Mutating a minibinder against shikimate kinase

The binder covers a small patch of shikimate kinase where a short loop joins two helices. Methionine, proline, isoleucine and alanine form a nonpolar middle, with glutamates on either side. All the structures and binding outcomes here come from prediction, and none is measured.

Target sequence: MNFTKKVVLIGPMGAGKTTLGKLLASEFSCEYFDNDFEMTKRYGYSQEELSSMPVIALHEVESRYLADVLMQDAPFITGAAASVVDYPENRALLEANTAIYLHIPLEQVISRAGNTGVGRQALAHDAEKVLTERYLRRDPLYRAVAALTVDLTDQPQHDAEIISNFLQSQS

Starting binder, 74 residues: MSLEEEFDELIEKNPKYVIEFMENEEKWKKFLKIYKEFKKKMKEEKDEEIKKKYVEEYAKKFEKLKKEWDKIKN

Computed backbone of the complex, before any changes:
Amino acid sequence: MNFTKKVVLIGPMGAGKTTLGKLLASEFSCEYFDNDFEMTKRYGYSQEELSSMPVIALHEVESRYLADVLMQDAPFITGAAASVVDYPENRALLEANTAIYLHIPLEQVISRAGNTGVGRQALAHDAEKVLTERYLRRDPLYRAVAALTVDLTDQPQHDAEIISNFLQSQS
Amino acid sequence: MSLEEEFDELIEKNPKYVIEFMENEEKWKKFLKIYKEFKKKMKEEKDEEIKKKYVEEYAKKFEKLKKEWDKIKN
Repeated sequence: MNFTKKVVLIGPMGAGKTTLGKLLASEFSCEYFDNDFEMTKRYGYSQEELSSMPVIALHEVESRYLADVLMQDAPFITGAAASVVDYPENRALLEANTAIYLHIPLEQVISRAGNTGVGRQALAHDAEKVLTERYLRRDPLYRAVAALTVDLTDQPQHDAEIISNFLQSQS
Repeated sequence: MSLEEEFDELIEKNPKYVIEFMENEEKWKKFLKIYKEFKKKMKEEKDEEIKKKYVEEYAKKFEKLKKEWDKIKN
């Protein structure tokens, strides 16, 4: 198999970047780099530090990872943080490589957040407003940089086949 | 806007300092300590006047750290 691409999975948190990334990496016999794991491994930030630092610092670490991983030789598959598309320099990096947008409808983004929330009713209302704003702002940004937008199903194996077929057609 | 958000906005208005602190381990540890202490005190305190004093106190700590950093850069 002559897979030679640097593939970046983009999309909201909870879209299944890890599951699909691992499936694709197995299919193409290449490395999968998990964004969260790699930030700890490469830079020494503990998970507690990443969860407790100011948002602007977290976005800087996430942007640094995107730039650093894309300096490595192909092939590989990596996830990127949901926030990366907010920054023009990151969008340029994504456009220069093979970004795959893992799309789920806003209703599913909200529903998935509600299933994990504490104080569901009050938190879900405030979280719904935040998630809606992020979706409306980021969805067009994801689509603009992506080589492929995939409308995810409940079947990760099927979704991986769609992506695999696309990637093979690009070689 | 809550009093907690006032400090977050002060930090967000100073992105260059935050990013530069991240590149200096000593300054990053000092900054993160200031930030985490502020968040803890604001979470535990119910009195709005005391919360206002915390916002002022921690803003001064952040400004002091910025001034210390400026001396190192120059």

The binder's first helix rests P15 and V18 against target I56, I19 against target E60, and M22 against target A57 and E60. Its second helix surrounds target loop residues M53 and P54 with W28, F31, L32 and Y35, while its K36 forms a salt bridge with target E48. Each trial mutates the parent sequence, meaning the best design so far, and only an improvement replaces it.

1. Y to G at position 35 gives lower predicted affinity than the parent sequence. The tyrosine lies against target M53 and P54, and with glycine the binder has no reliable placement. Glycine removes the side chain and tends to destabilize helices, so either effect could be responsible.

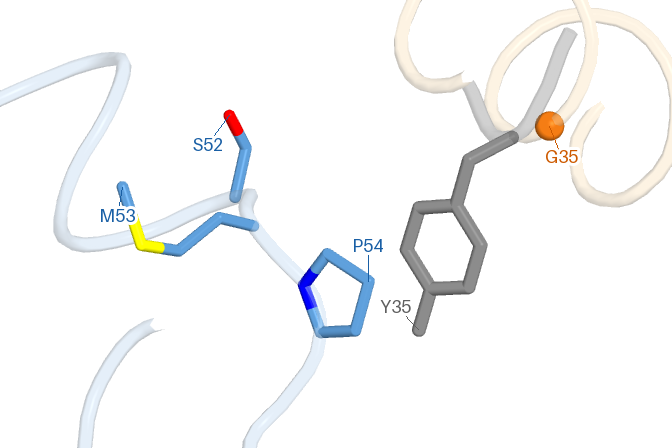
Y to G at position 35, overlaid on the parent pose, with the old side chain gray, the new residue orange and target S52, M53 and P54 blue. Only one of the repeated predictions is pictured each time, with dashes for its possible hydrogen bonds; the text counts only contacts that most of the models share.

2. With Y to R at position 35, the binder is predicted to bind far worse than the parent sequence. The ring's contacts with target M53 and P54 give way to an uncertain complex. Arginine is large, but its charged tip probably suits these nonpolar partners poorly.

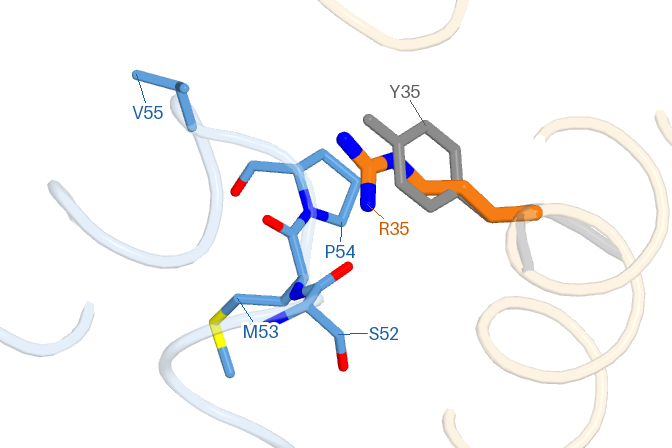
Y to R at position 35, overlaid on the parent pose beside target S52, M53, P54 and V55.

3. I to F at position 19, N to H at position 24 and Y to F at position 35 together get a short predicted verdict: far worse. In the parent, binder I19 meets target E60, binder Y35 covers the target loop, and binder N24 sits in a loop with no lasting target contact. The variant cannot be placed confidently, and this trial alone cannot assign the blame.

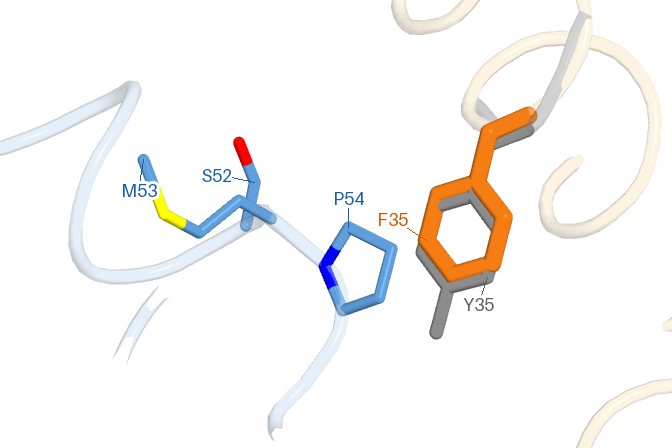
Y to F at position 35, overlaid on the parent pose beside target S52, M53 and P54.

4. Under V to I at position 18, F to Y at position 31 and K to N at position 36, the modelled interface becomes much weaker. The original residues meet target I56, P54 and E48 respectively, and the variant finds no dependable pose. Asparagine cannot keep the salt bridge, though added bulk or a hydroxyl against nonpolar surface could also matter.

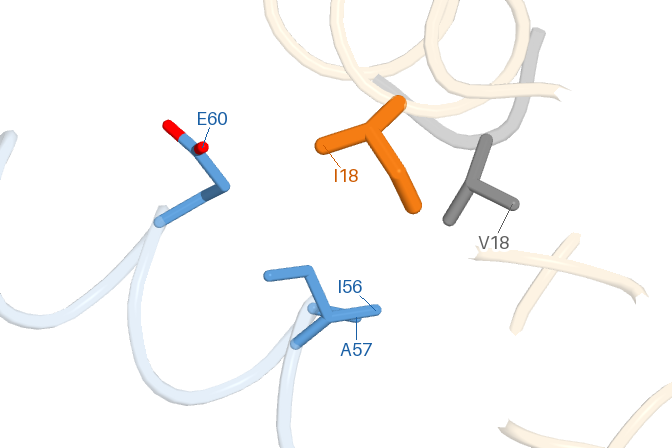
V to I at position 18, with target I56, A57 and E60.

5. The computed affinity for Y to K at position 35 comes out far behind the parent sequence. No clear docking replaces the tyrosine's contacts with target M53 and P54. Taken with arginine, this suggests that positive charge is unwelcome here.

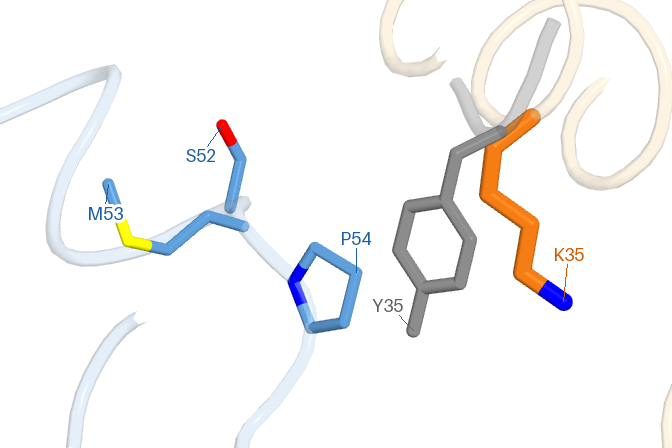
Y to K at position 35, overlaid on the parent pose beside target S52, M53 and P54.

6. Y to F at position 35, on its own, is expected to leave the binder better able to bind. Phenylalanine keeps the contacts with target M53 and P54, and binder W28 gains one with target Y45. Only the hydroxyl is removed, so the ring may settle against the loop without the cost of partly burying a polar group. F35 joins the parent sequence.

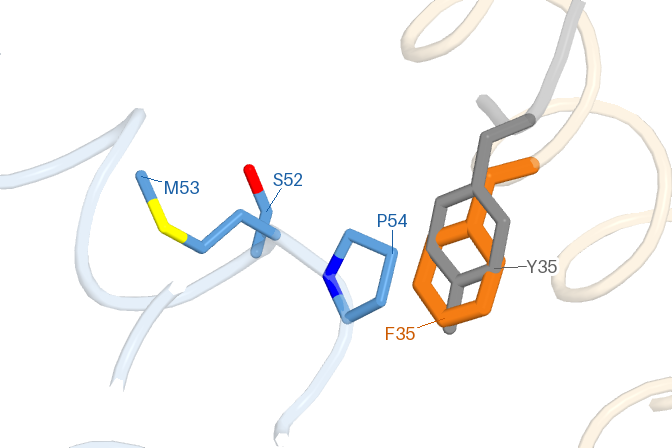
Y to F at position 35, with target S52, M53 and P54.

7. D to E at position 8 with I to L at position 11 gives much lower predicted affinity. On the binder's first helix, D8 has no persistent target contact and I11 only grazes target P54 and I56, yet the variant has no convincing pose. Such light contacts do not explain the loss.

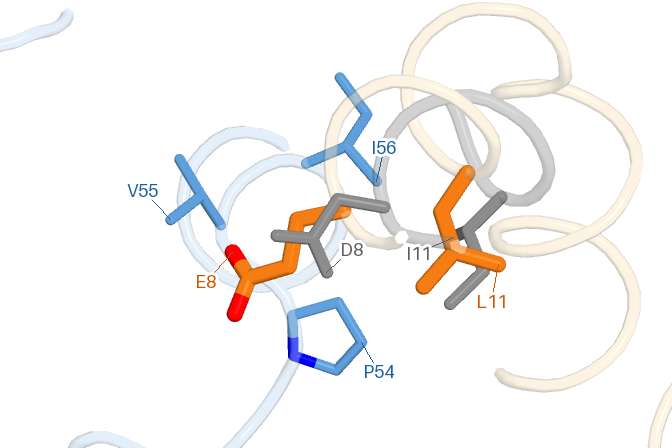
I to L at position 11 and D to E at position 8, with target P54, V55 and I56.

8. With D to E at position 8 and P to A at position 15, the binder is predicted to bind better than the parent sequence. Position 8 still makes no steady contact, and alanine touches target I56 as proline did. Both replacements favor helices, so a more regular first helix is plausible, though neither can be credited alone. Both are kept, and tolerance of binder E8 here casts suspicion on the leucine in trial 7.

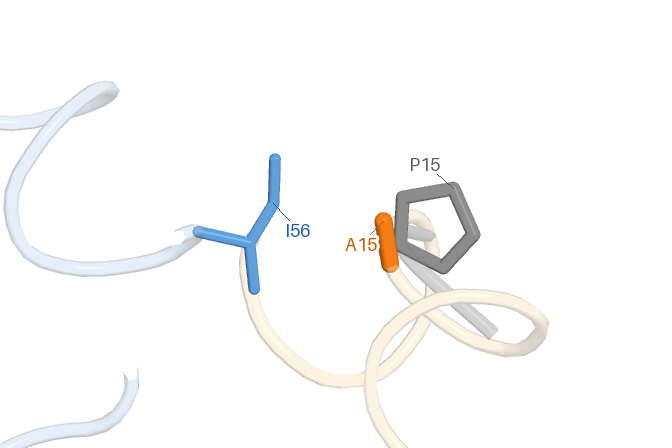
P to A at position 15, with target I56.

9. For I to F at position 19, the prediction in a word is better. Isoleucine rests against target E60, whereas phenylalanine reaches target I56 as well, probably covering more nonpolar surface. F19 is carried forward. Both phenylalanines from trial 3 have now helped as single mutations, which points to its histidine, or to that particular combination, as the trouble there.

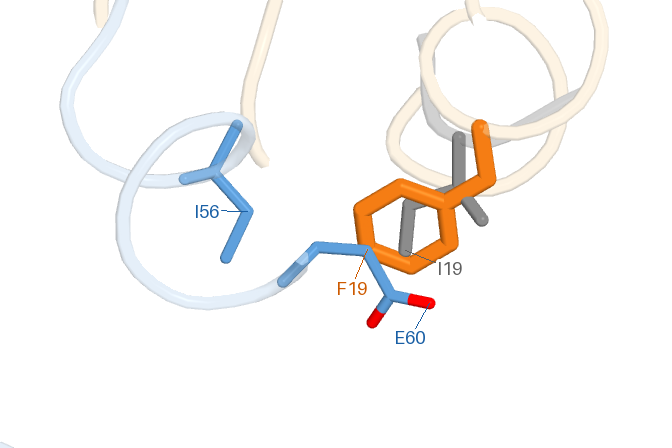
I to F at position 19, with target I56 and E60.

10. Under F to L at position 35, the interface is predicted to become much weaker. Phenylalanine covers target M53 and P54, while leucine leaves the docking unresolved. Being nonpolar seems insufficient, and a forked side chain may fit this loop less well than a flat ring.

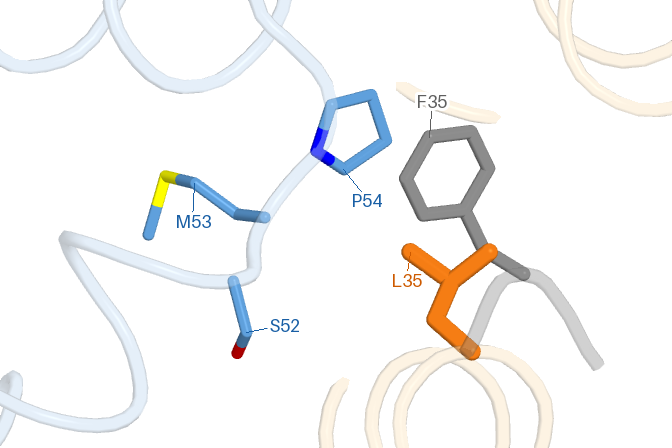
F to L at position 35, with target S52, M53 and P54.

11. Combining A to Y at position 15, F to Y at position 31 and F to W at position 35 puts computed affinity far behind the parent sequence. Binder A15 by now only brushes target I56, while both phenylalanines contact target P54. All three side chains grow and no trustworthy pose remains, which suggests crowding without showing where.

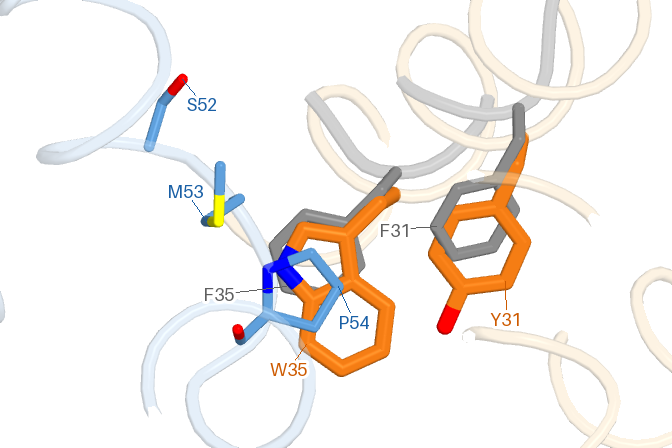
F to W at position 35 and F to Y at position 31, with target S52, M53 and P54.

12. L to K at position 32 is expected to leave the binder far less able to bind. Leucine sits against target M53, and the lysine variant has no settled placement. Despite the target glutamates nearby, this position seems to need nonpolar contact with the methionine.

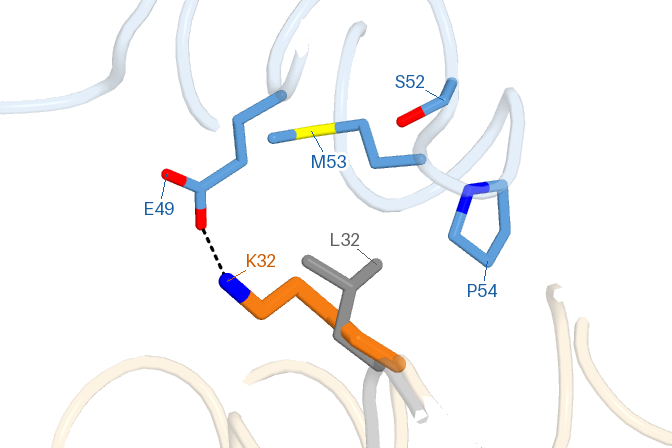
L to K at position 32, with target E49, S52, M53 and P54.

13. F to V at position 31, F to M at position 35 and K to R at position 36 together give higher predicted affinity. Binder V31 and M35 both retain target P54, though position 35 gives up target M53. Arginine keeps the salt bridge to target E48 but drops the contact lysine was making with target S52. Elsewhere, binder E8 now touches target V55 and hydrogen bonds to its backbone, and binder W28 reaches target P54. Slimmer side chains may let the binder seat differently, but no single mutation is isolated. All three enter the parent sequence.

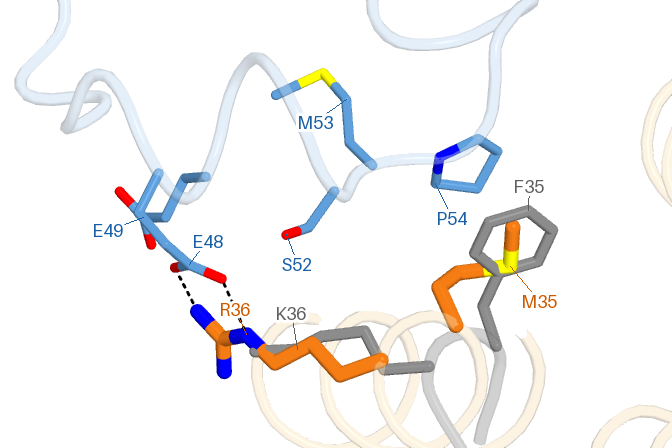
F to M at position 35 and K to R at position 36, with target E48, E49, S52, M53 and P54.

14. With E to K at position 8 and I to L at position 11, the binder is predicted to bind far worse. The pose shifts, and position 8 trades its hold on target V55 for glancing contact with target Q121 and A122. Position 11 now only skims target P54, and binder E12 loses target I56. Lysine cannot accept a backbone hydrogen bond as glutamate can, but the leucine also appears in trial 7, so either could be responsible.

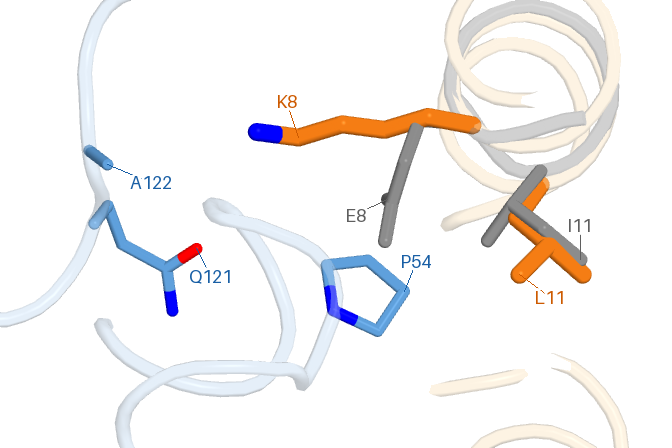
E to K at position 8 and I to L at position 11, with the parent overlaid on the new pose near target P54, Q121 and A122.

15. F to N at position 19, V to E at position 31 and L to K at position 32 are quickly summed up: predicted to be far worse. In the parent these positions cover target I56 and E60, target P54, and target E49 and M53, respectively. The variant has no credible pose, probably because polar and charged groups are costly to bury against this patch.

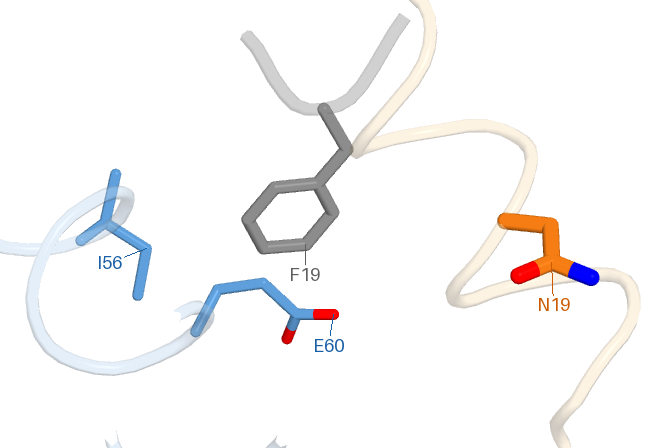
F to N at position 19, overlaid on the parent pose beside target I56 and E60.

16. Under M to I at position 35, the modelled interface becomes much weaker. Isoleucine still touches target P54, but binder E12 loses target I56, binder R36 loses its salt bridge to target E48, and binder K39 loses a hydrogen bond to the backbone of target S51. A rigid branch may push the binder out of register where flexible methionine can adapt, which echoes the result with leucine.

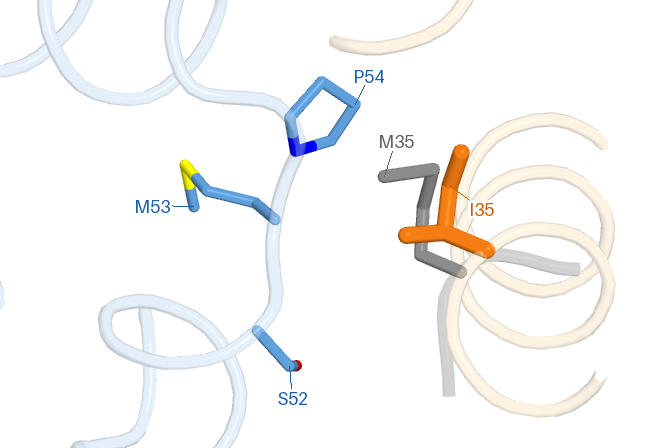
M to I at position 35, with target S52, M53 and P54.

17. For W to V at position 28 with K to Q at position 39, computed affinity comes out far behind the parent sequence. The tryptophan spans target Y45, M53, P54 and A57, and the lysine hydrogen bonds to the backbone of target S51 and S52. The variant cannot be docked reliably. Valine lacks the ring's reach and glutamine lacks the charge, so both losses may contribute.

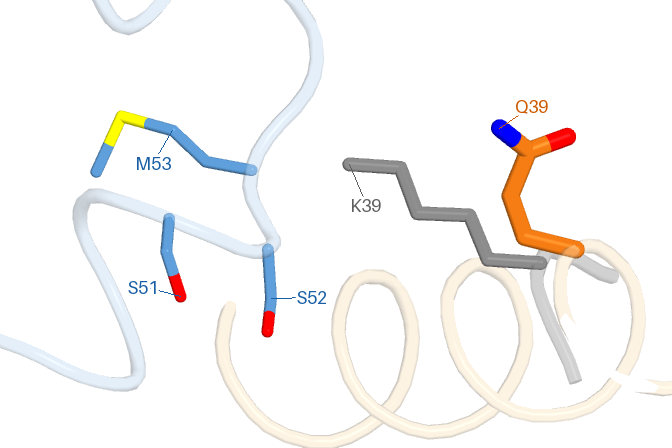
K to Q at position 39, overlaid on the parent pose beside target S51, S52 and M53.

18. F to W at position 19 is expected to leave the binder far less able to bind. Phenylalanine bridges target I56 and E60, whereas tryptophan yields no well-defined complex. Since phenylalanine also beats isoleucine, the site appears to suit a single ring, with the larger indole probably too bulky.

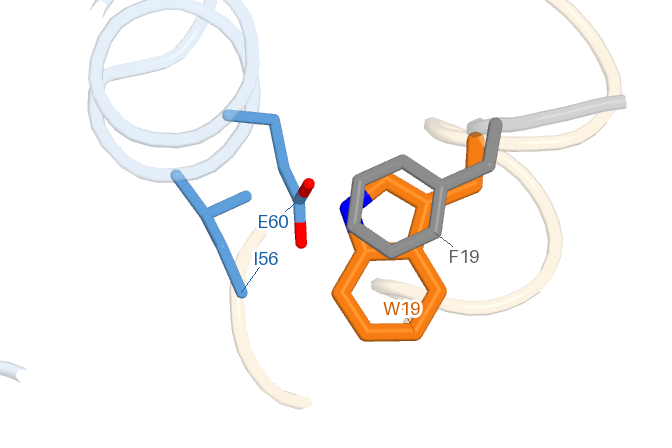
F to W at position 19, with target I56 and E60.

The best design overall comes from trial 13. It has a confidently modelled interface and is predicted to bind far better than the starting binder, from which it differs by carrying E8, A15, F19, V31, M35 and R36.

Final binder: MSLEEEFEELIEKNAKYVFEFMENEEKWKKVLKIMREFKKKMKEEKDEEIKKKYVEEYAKKFEKLKKEWDKIKN

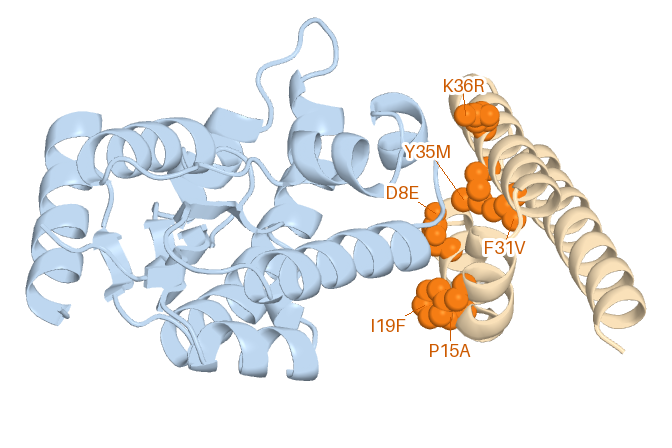
The whole final complex, with the target pale blue, the binder pale orange and side chains that differ from the start shown as orange spheres.

For this target, the predictions favor a closely fitted nonpolar face over its M53, P54, I56 and A57. The binder's first helix supplies I11, V18, F19 and M22, with phenylalanine the best residue tried at position 19. Its second helix supplies the broad ring of W28 along with V31, L32 and M35. Position 35 does well with phenylalanine, or with methionine in the company of binder V31 and R36.

Around that face, the favored design places polar residues where they have partners. Binder E8 bonds to the backbone of target V55, and binder K39 to the backbone of target S51 and S52. Binder R36 pairs with target E48, and binder E23, which no trial changes, pairs with target R64.

The predictions argue against glycine, positive charge, leucine or isoleucine at binder position 35, lysine at position 32 and tryptophan at position 19. Leucine at position 11 and a small residue at position 28 also look risky, although both are tested only alongside other mutations.